# Fitting a nanobody to a strand edge on 6-pyruvoyl tetrahydrobiopterin synthase

An exposed β-strand offers hydrogen bonds to almost any backbone that lines up beside it, so a binder has to get its selectivity from side chains. This site on 6-pyruvoyl tetrahydrobiopterin synthase combines a valine-rich strand with a helix that mixes greasy and charged residues. The problem is to cover the hydrophobic surface without stranding a charge.

Nothing here was measured: the complexes were predicted, and effects on binding were inferred from their computed interfaces.

Target sequence: MYKLVSFVAVVVTVHGEVDPVTGMVMNLTDLKEYMEEAIMKPLDHKNLDLDVPYFADIVSTTENVAVYIWENLQKFLPVGVLYKVKVYETDNNIVVYKGE

Starting nanobody: QVQLQESGGGLVQAGGSLRLSCAASGNIKGIISMGWYRQAPGKERELVASIFDDGGTPYADSVKGRFTISRDNAKNTVYLQMNSLKPEDTAVYYCAAMKIEIPQGPELEIVIKRYWGQGTQVTVSS

A model of the two together, with the target as the first chain:
């Protein structure tokens, strides 16, 4: 049983064309908001198996947490922009998911 | 780096009140939430209360109606007002912050990291 409160870090990598006006792939304030809505609010401080409906029928391994985060972020991001989700359960226990 | 300094812990009789403070310093830009966790002897660390940038304030069921989290943005400080304290509230209370970082690099990466304070003891005597 994992509690998300114990993870060290989550790293999300996005790809896409750079907007010629802003010089950025996307608005950083929007990205912060997507991270909060897709990752922090649903998972932070939760008992994944008891409090998160997705994990009622799916074992909350670090690999499955990475898939969950990917799927939630995809709801906010344009198709093709989300490249990689990396979850550090510890500095030495790391999972990378690329939408396989 | 983020430094978190807790204060306000101590010994109090059941039914009493305490107010915890946690001041954030260092590289604090990008903090998206701050909150309090607690760990009693022999138990896992658990959420007590958290406060998000948008004002959302989730509480553990065991403290709802008794504890109130608040934030002073000018001081980068979060507070936990603890009323109607019970012996089962006895624990080390830890301040925590979640920070979003966007490191410079060849790809656009968004990083969420968690930072912890050293903790402050709260003891509630019967």
């Amino acid at each position: 049983m994992y509690k998300l409160v114990s993870f060290v870090a989550v790293v999300v990598t996005v790809h896409g064309e750079v907007d010629p006006v802003t010089g950025m792939v996307m608005n950083l304030t929007d990205l912060k908001e997507y991270m909060e809505e897709a990752i922090m609010k649903p998972l932070d401080h939760k008992n994944l198996d008891l409090d998160v409906p997705y994990f009622a029928d799916i074992v909350s391994t670090t690999e499955n947490v990475a898939v969950y985060i990917w799927e939630n972020l995809q709801k906010f991001l344009p198709v093709g922009v989300l490249y990689k989700v990396k979850v550090y359960e510890t500095d030495n226990n790391i999972v990378v998911y690329k939408g396989e | 780096q983020v430094q978190l300094q807790e204060s306000g812990g101590g010994l109090v009789q059941a039914g009493g009140s305490l107010r915890l403070s946690c001041a954030a310093s260092g590289n604090i830009k990008g903090i998206i939430s701050m909150g309090w966790y607690r760990q009693a002897p022999g138990k896992e660390r658990e959420l007590v209360a958290s406060i998000f940038d948008d004002g959302g304030t989730p509480y553990a069921d065991s403290v709802k109606g008794r504890f109130t989290i608040s934030r002073d943005n000018a001081k980068n400080t979060v507070y936990l007002q603890m009323n109607s304290l019970k012996p089962e509230d006895t624990a080390v209370y830890y301040c925590a912050a979640m920070k979003i970082e966007i490191p410079q690099g060849p790809e656009l990466e968004i990083v969420i990291k968690r930072y912890w304070g050293q903790g402050t003891q709260v003891t509630v005597s019967s």

Residues are numbered sequentially along each chain, without an antibody numbering scheme. In the starting model, the nanobody's CDR3 paired with the target strand at Val8, Val10, Val12 and Val14, while CDR1 and CDR2 lay near the helix and the following loop. Each candidate was made from, and compared with, the best design so far, called the template.

## 1. I100N/E109D

Predicted affinity was far lower with I100N/E109D. In CDR3, Ile100 had rested against the target's Lys32, and Glu109 against its Val11 and Thr13. Both replacements offer less hydrocarbon for packing, which may have mattered, but no reliable pose emerged to show it.

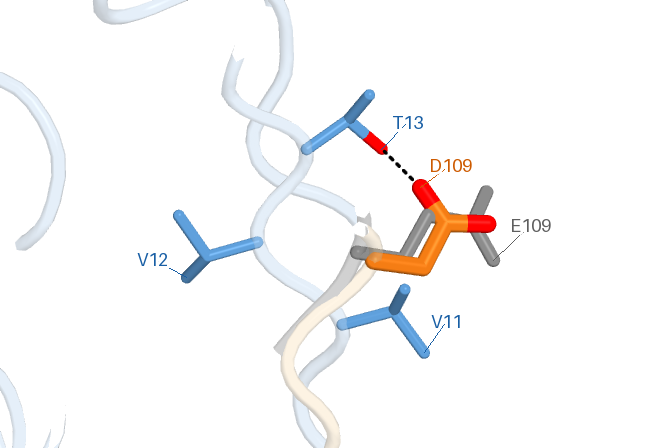
E109D beside target Val11, Val12 and Thr13, with the old side chain gray, the new one orange and target residues blue, as in all close-ups. Each close-up shows one of several predicted models, with close polar atoms joined by dashes; a bond that most other predictions lack is treated as absent in the text.

## 2. I110E/R114Y

I110E/R114Y ranked far lower, and the complex could not be placed with confidence. Ile110 had packed against the target's Val14, Leu31 and Met35, a patch where a carboxylate would probably be costly to bury. The other mutation removed Arg114's salt bridge to target Asp44, so neither could be blamed alone.

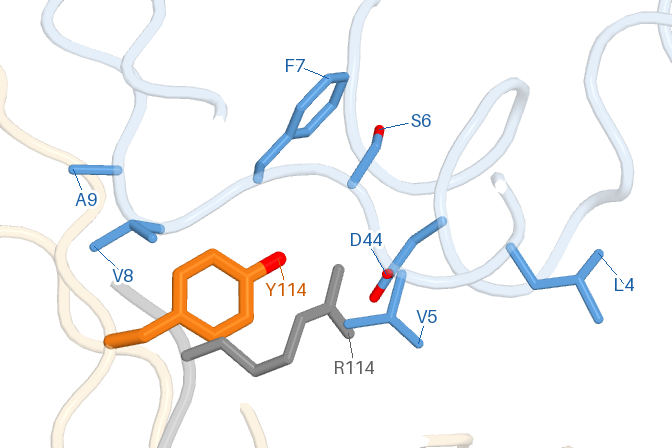
R114Y with target Leu4 through Ala9 and Asp44.

## 3. I100L/K113R/R114D

Computed binding held about level with I100L/K113R/R114D, and the template stayed. Leu100 added the target's Met35 to its Lys32 contact, and Arg113 settled against target Ala9. Asp114 gave up arginine's contacts with target Leu4, Val5 and Asp44 but kept the backbone hydrogen bond to Val8. Either the salt bridge was worth little, or the new packing offset its loss.

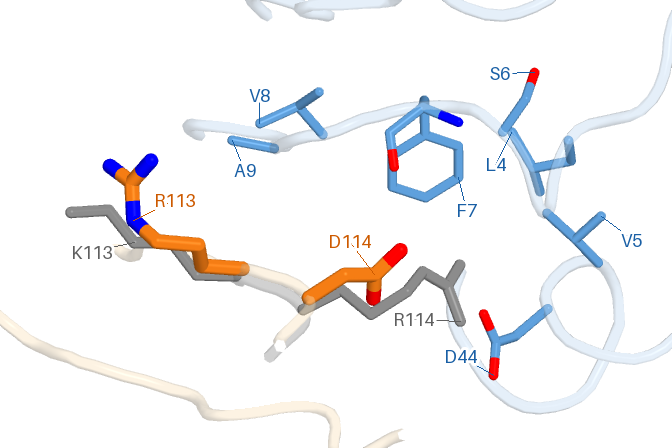
R114D and K113R with target Leu4 through Ala9 and Asp44.

## 4. D54A/K113Y

The D54A/K113Y candidate ranked lower. Alanine removed a CDR2 salt bridge to the target's Lys41, while tyrosine put a bulky ring where Lys113 had only grazed target Val8 and Ala9. The resulting pose was too uncertain to reveal which mattered.

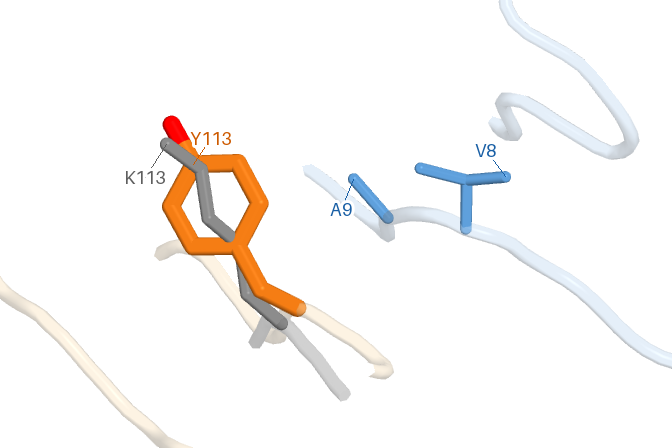
K113Y near target Val8 and Ala9.

## 5. I32W/I100L/R114D

I32W/I100L/R114D left predicted affinity essentially unchanged and was not kept. In CDR1, Trp32 retained isoleucine's contacts with target Glu36 and Met40, left Lys32, and reached Lys41 and Asp44. The nanobody's Ser33 gained a hydrogen bond to that aspartate, and Leu100 reached target Met40. Asp114 again held only its backbone bond, so gains and losses may have cancelled.

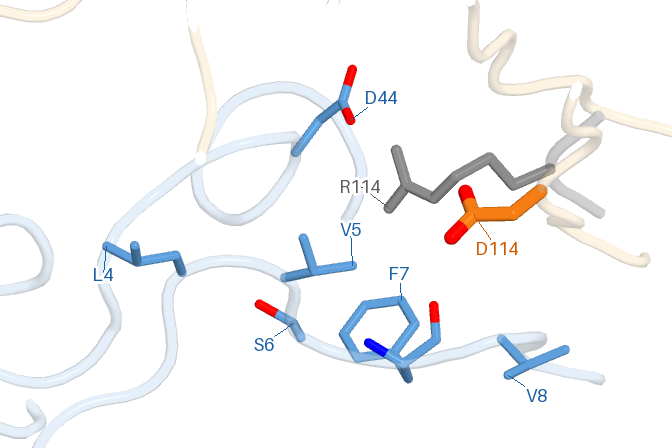
R114D with target Leu4 through Val8 and Asp44.

## 6. F52S/E107L/K113P

Computed binding went down with F52S/E107L/K113P, which gave no dependable pose. Serine removed the CDR2 ring that had rested on the target's His45, and leucine could not reproduce Glu107's hydrogen bond to target His15. Proline at 113 may also have distorted the pairing strand of CDR3.

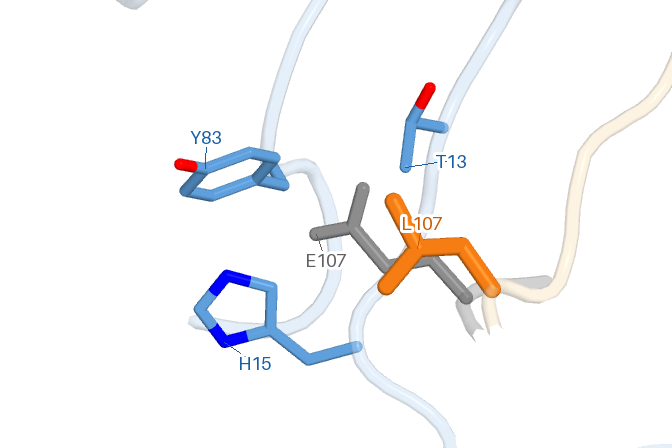
E107L near target Thr13, His15 and Tyr83.

## 7. D54G/I100L/R114K

D54G/I100L/R114K ranked about even with the template, which was retained. Gly54 lost the salt bridge to target Lys41, and Lys114, though still positive, kept only the backbone bond to target Val8. Leu100 again reached the target's Met35. Neither original salt bridge appeared essential, at least with that leucine present.

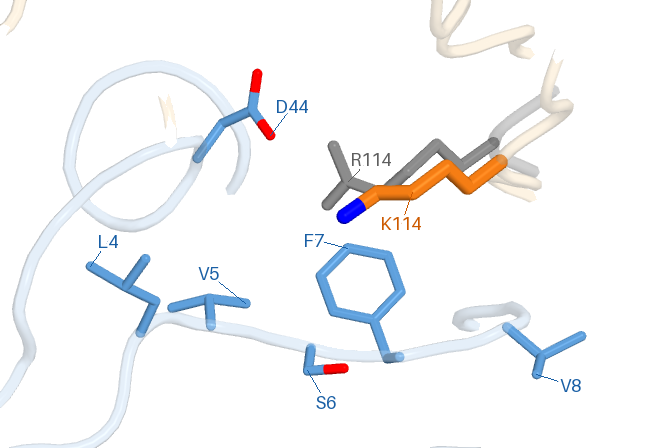
R114K with target Leu4 through Val8 and Asp44.

## 8. I32Y/I100R/E107D

With I32Y/I100R/E107D, predicted affinity was much lower, and no convincing complex formed in the model. Arginine brought a positive charge to a position that had packed on the target's Lys32, a plausible source of repulsion. However, tyrosine also changed CDR1's contact with the helix, and aspartate shortened the side chain reaching target His15.

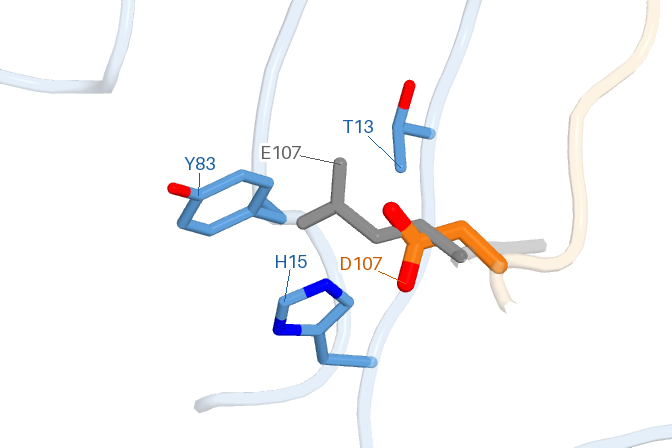
E107D near target Thr13, His15 and Tyr83.

## 9. I32W/L108I

I32W/L108I ranked higher and became the template. Trp32 spread across the target's Glu36, Met40 and Lys41, and neighbouring Ser33 hydrogen-bonded to target Asp44. In CDR3, Ile108 kept its backbone bond to target Val14 and extended its packing to Val25. Broader coverage, along with isoleucine's preference for strands, probably outweighed the loss of Glu107's hydrogen bond to target His15.

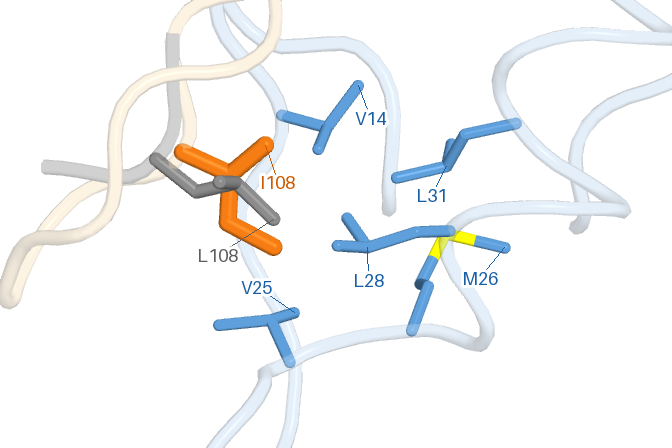
L108I among target Val14, Val25, Met26, Leu28 and Leu31.

## 10. S33L/I110F

Predicted affinity was lower for S33L/I110F. Leu33 could not make serine's hydrogen bond to target Asp44 and hardly reached the surface. Phe110 kept its backbone pairing, but its ring packed on the target's Leu28, Leu31 and Met35, leaving Val12 and Val14. Nearby Ile108 lost its hold on target Leu31, suggesting that the larger side chain disturbed the fit between strand and helix.

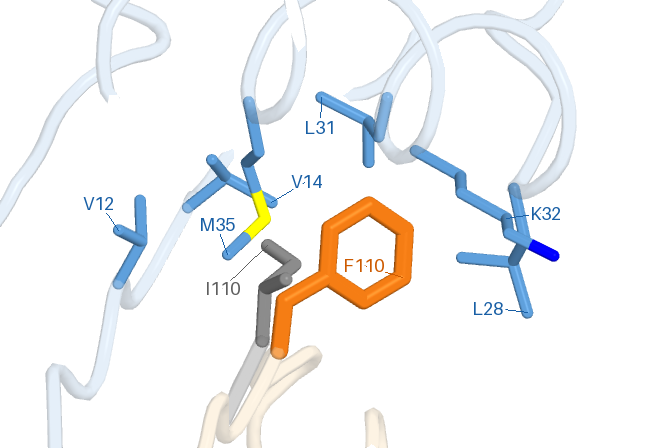
F110 replacing isoleucine (I110F) among target Val12, Val14, Leu28, Leu31, Lys32 and Met35.

## 11. M98L/I100L/R114Y

Computed binding went up with M98L/I100L/R114Y, and all three were carried forward. Tyr114 exchanged the salt bridge to target Asp44 for a hydrogen bond and laid its ring against Val5 and Phe7. Leu98 let go of the target's Phe7 but stayed on Met40 and Asp44, while Leu100 added Met40.

Tyrosine plausibly suited this spot by serving both its greasy and polar neighbours. Its success in this company also pointed to I110E as the likelier problem in candidate 2.

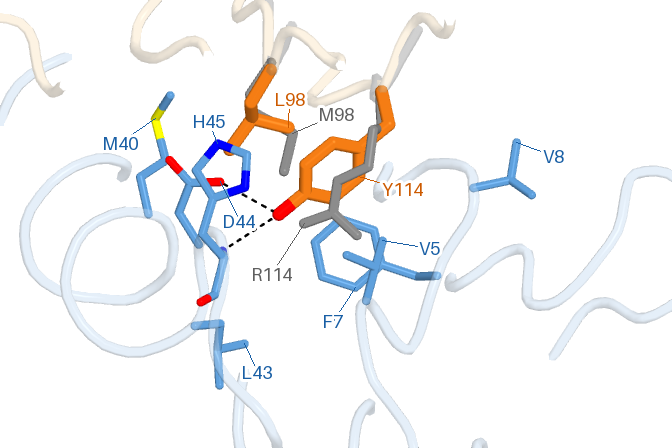
R114Y and M98L with target Val5, Phe7, Val8, Met40, Leu43, Asp44 and His45.

## 12. F52Y/L98Y

F52Y/L98Y sent computed binding sharply down. Tyr52 gained hydrogen bonds to the target's Asp44 and His45, and Tyr98 touched the same residues as leucine had. Meanwhile, the nanobody's Trp32 and Ser33 both lost contact with target Asp44. Crowding may have displaced CDR1, though the contacts alone did not account for so large a drop.

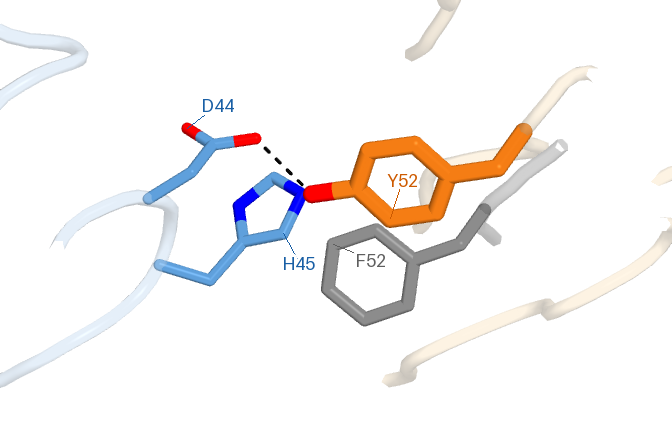
F52Y beside target Asp44 and His45.

## 13. G35E/S50Y/L98E

The G35E/S50Y/L98E candidate ranked below the template. Glu35 in CDR1 and Glu98 in CDR3 each hydrogen-bonded to the target's His45, but both put negative charge close to its Asp44, and Glu98 no longer packed on Met40. In CDR2, Tyr50 kept serine's contact with the histidine. Trp32 and Ser33 lost their grip on the target aspartate, consistent with repulsion unsettling this corner.

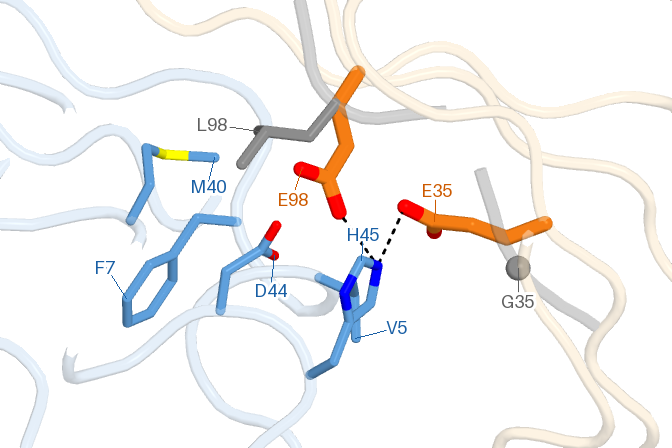
L98E and G35E with target Val5, Phe7, Met40, Asp44 and His45.

## 14. L100G/E109L

Predicted affinity was far lower for L100G/E109L, with no trustworthy pose. Glycine removed the side chain that had spanned the target's Lys32, Met35 and Met40, and probably loosened CDR3. Leucine at 109 might seem compatible with target Val11 and Thr13, but its effect could not be separated.

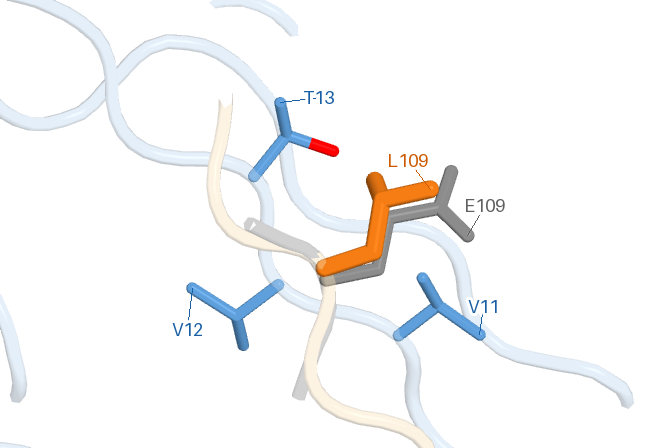
E109L beside target Val11, Val12 and Thr13.

## 15. W32K/S50L/E107M

W32K/S50L/E107M ranked much lower. The nanobody's new Lys32 formed a salt bridge with target Glu36 and still touched Met40, but lost tryptophan's reach to Lys41 and Asp44. Leu50 and Met107 kept their predecessors' packing, while the binder's Leu47 and Phe52 came away from target His45. The new ion pair apparently could not repay the lost coverage.

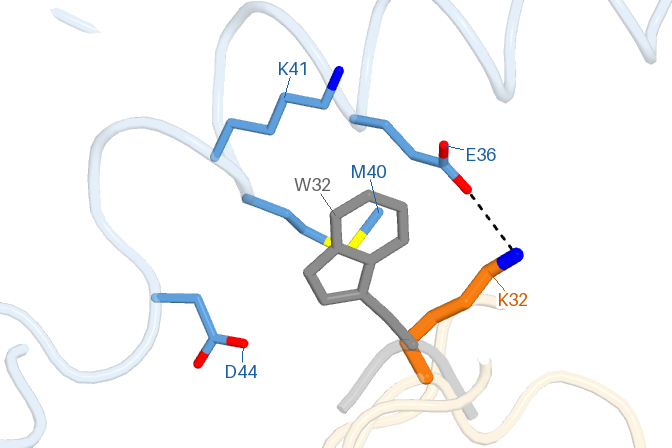
W32K with target Glu36, Met40, Lys41 and Asp44.

## 16. I102E/V111Y

Computed binding fell with I102E/V111Y. Ile102 had packed against the target's Leu28 and Lys32, whereas glutamate found no lasting partner, even with that lysine nearby. Tyr111 still touched target Val11, but the flanking Glu109 and Ile110 lost packing on the target strand, perhaps because the ring was too bulky.

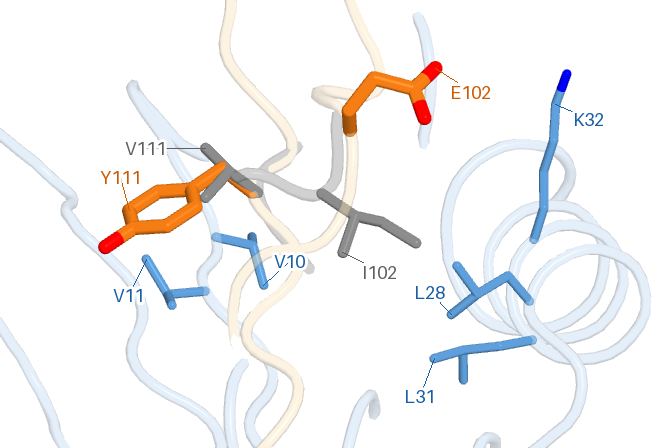
V111Y and I102E with target Val10, Val11, Leu28, Leu31 and Lys32.

## 17. M34T/V111I

Predicted affinity was higher with M34T/V111I, making it the next template. Ile111 packed on the target's Val11 as valine had, and Thr34 in CDR1 only brushed target His45, like methionine before it. Both new residues are β-branched and suit strands, but the contacts did not explain the gain.

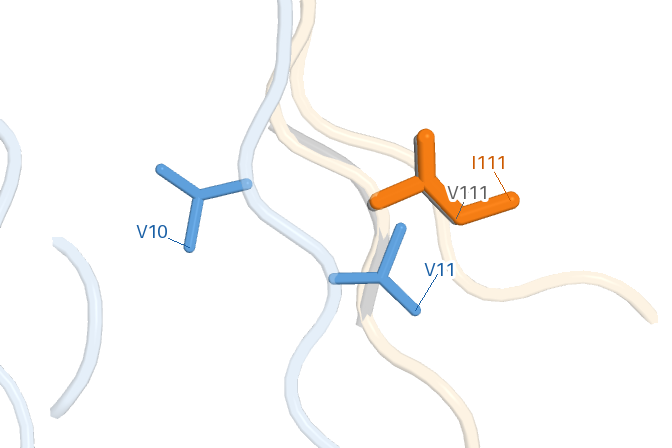
V111I beside target Val10 and Val11.

## 18. F52Y/P103R/E107P

F52Y/P103R/E107P ranked higher and was kept. Tyr52 packed on the target's His45 but no longer on Asp44. Arg103, like proline before it, made no consistent target contact, and Pro107 stayed against target Thr13. The nanobody's Gln104 took over target Leu28 from Ile102, so moving the proline may have reshaped the CDR3 tip. Tyr52's acceptance here made L98Y the stronger suspect in candidate 12.

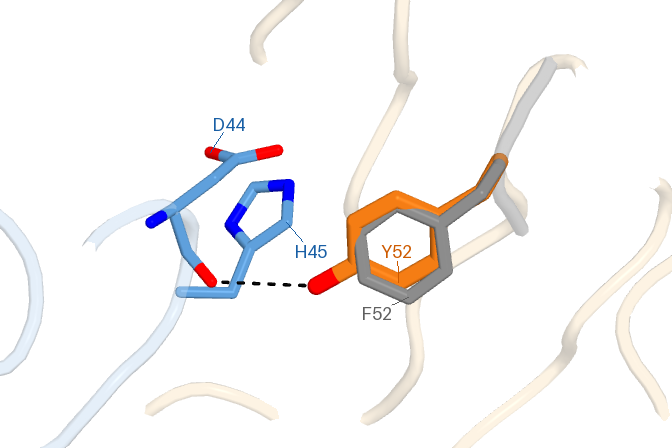
F52Y beside target Asp44 and His45.

## The resulting design

The best design overall was candidate 18, which ranked far higher than the start and had a confidently predicted interface. It carried I32W/M34T/F52Y/M98L/I100L/P103R/E107P/L108I/V111I/R114Y.

Final nanobody: QVQLQESGGGLVQAGGSLRLSCAASGNIKGIWSTGWYRQAPGKERELVASIYDDGGTPYADSVKGRFTISRDNAKNTVYLQMNSLKPEDTAVYYCAALKLEIRQGPPIEIIIKYYWGQGTQVTVSS

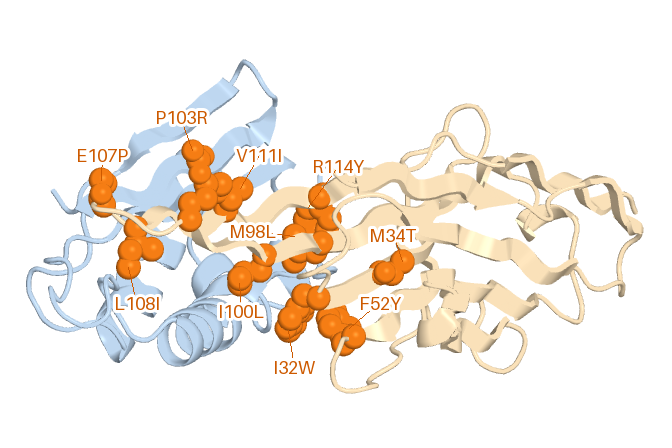
The final complex, with the target pale blue, the nanobody pale orange and side chains that differ from the start as orange spheres.

## What this target wants

The predictions favor a CDR3 strand whose positions 108, 110, 112 and 114 pair with the target backbone from Val14 to Val8. Isoleucines at 108, 110 and 112 cover the hydrophobic surface between strand and helix, and another at 111 rests on target Val11. Leucines at 98 and 100 suit the area around target Met40.

Aromatic side chains are favored at the margins: Trp32 across the helix end, Tyr114 against target Val5 and Phe7, and a ring at 52 on target His45. A small hydrogen-bonding residue at 33 complements target Asp44.

The models argue against charge or extra bulk at 110, large rings at 98 or 111, acids at 35 and 98 near target Asp44, and giving up hydrophobic side chains at 100 or 102. Because mutations came in groups, these are inferences, but well-fitted packing generally counted for more in predicted binding than added salt bridges or side-chain hydrogen bonds.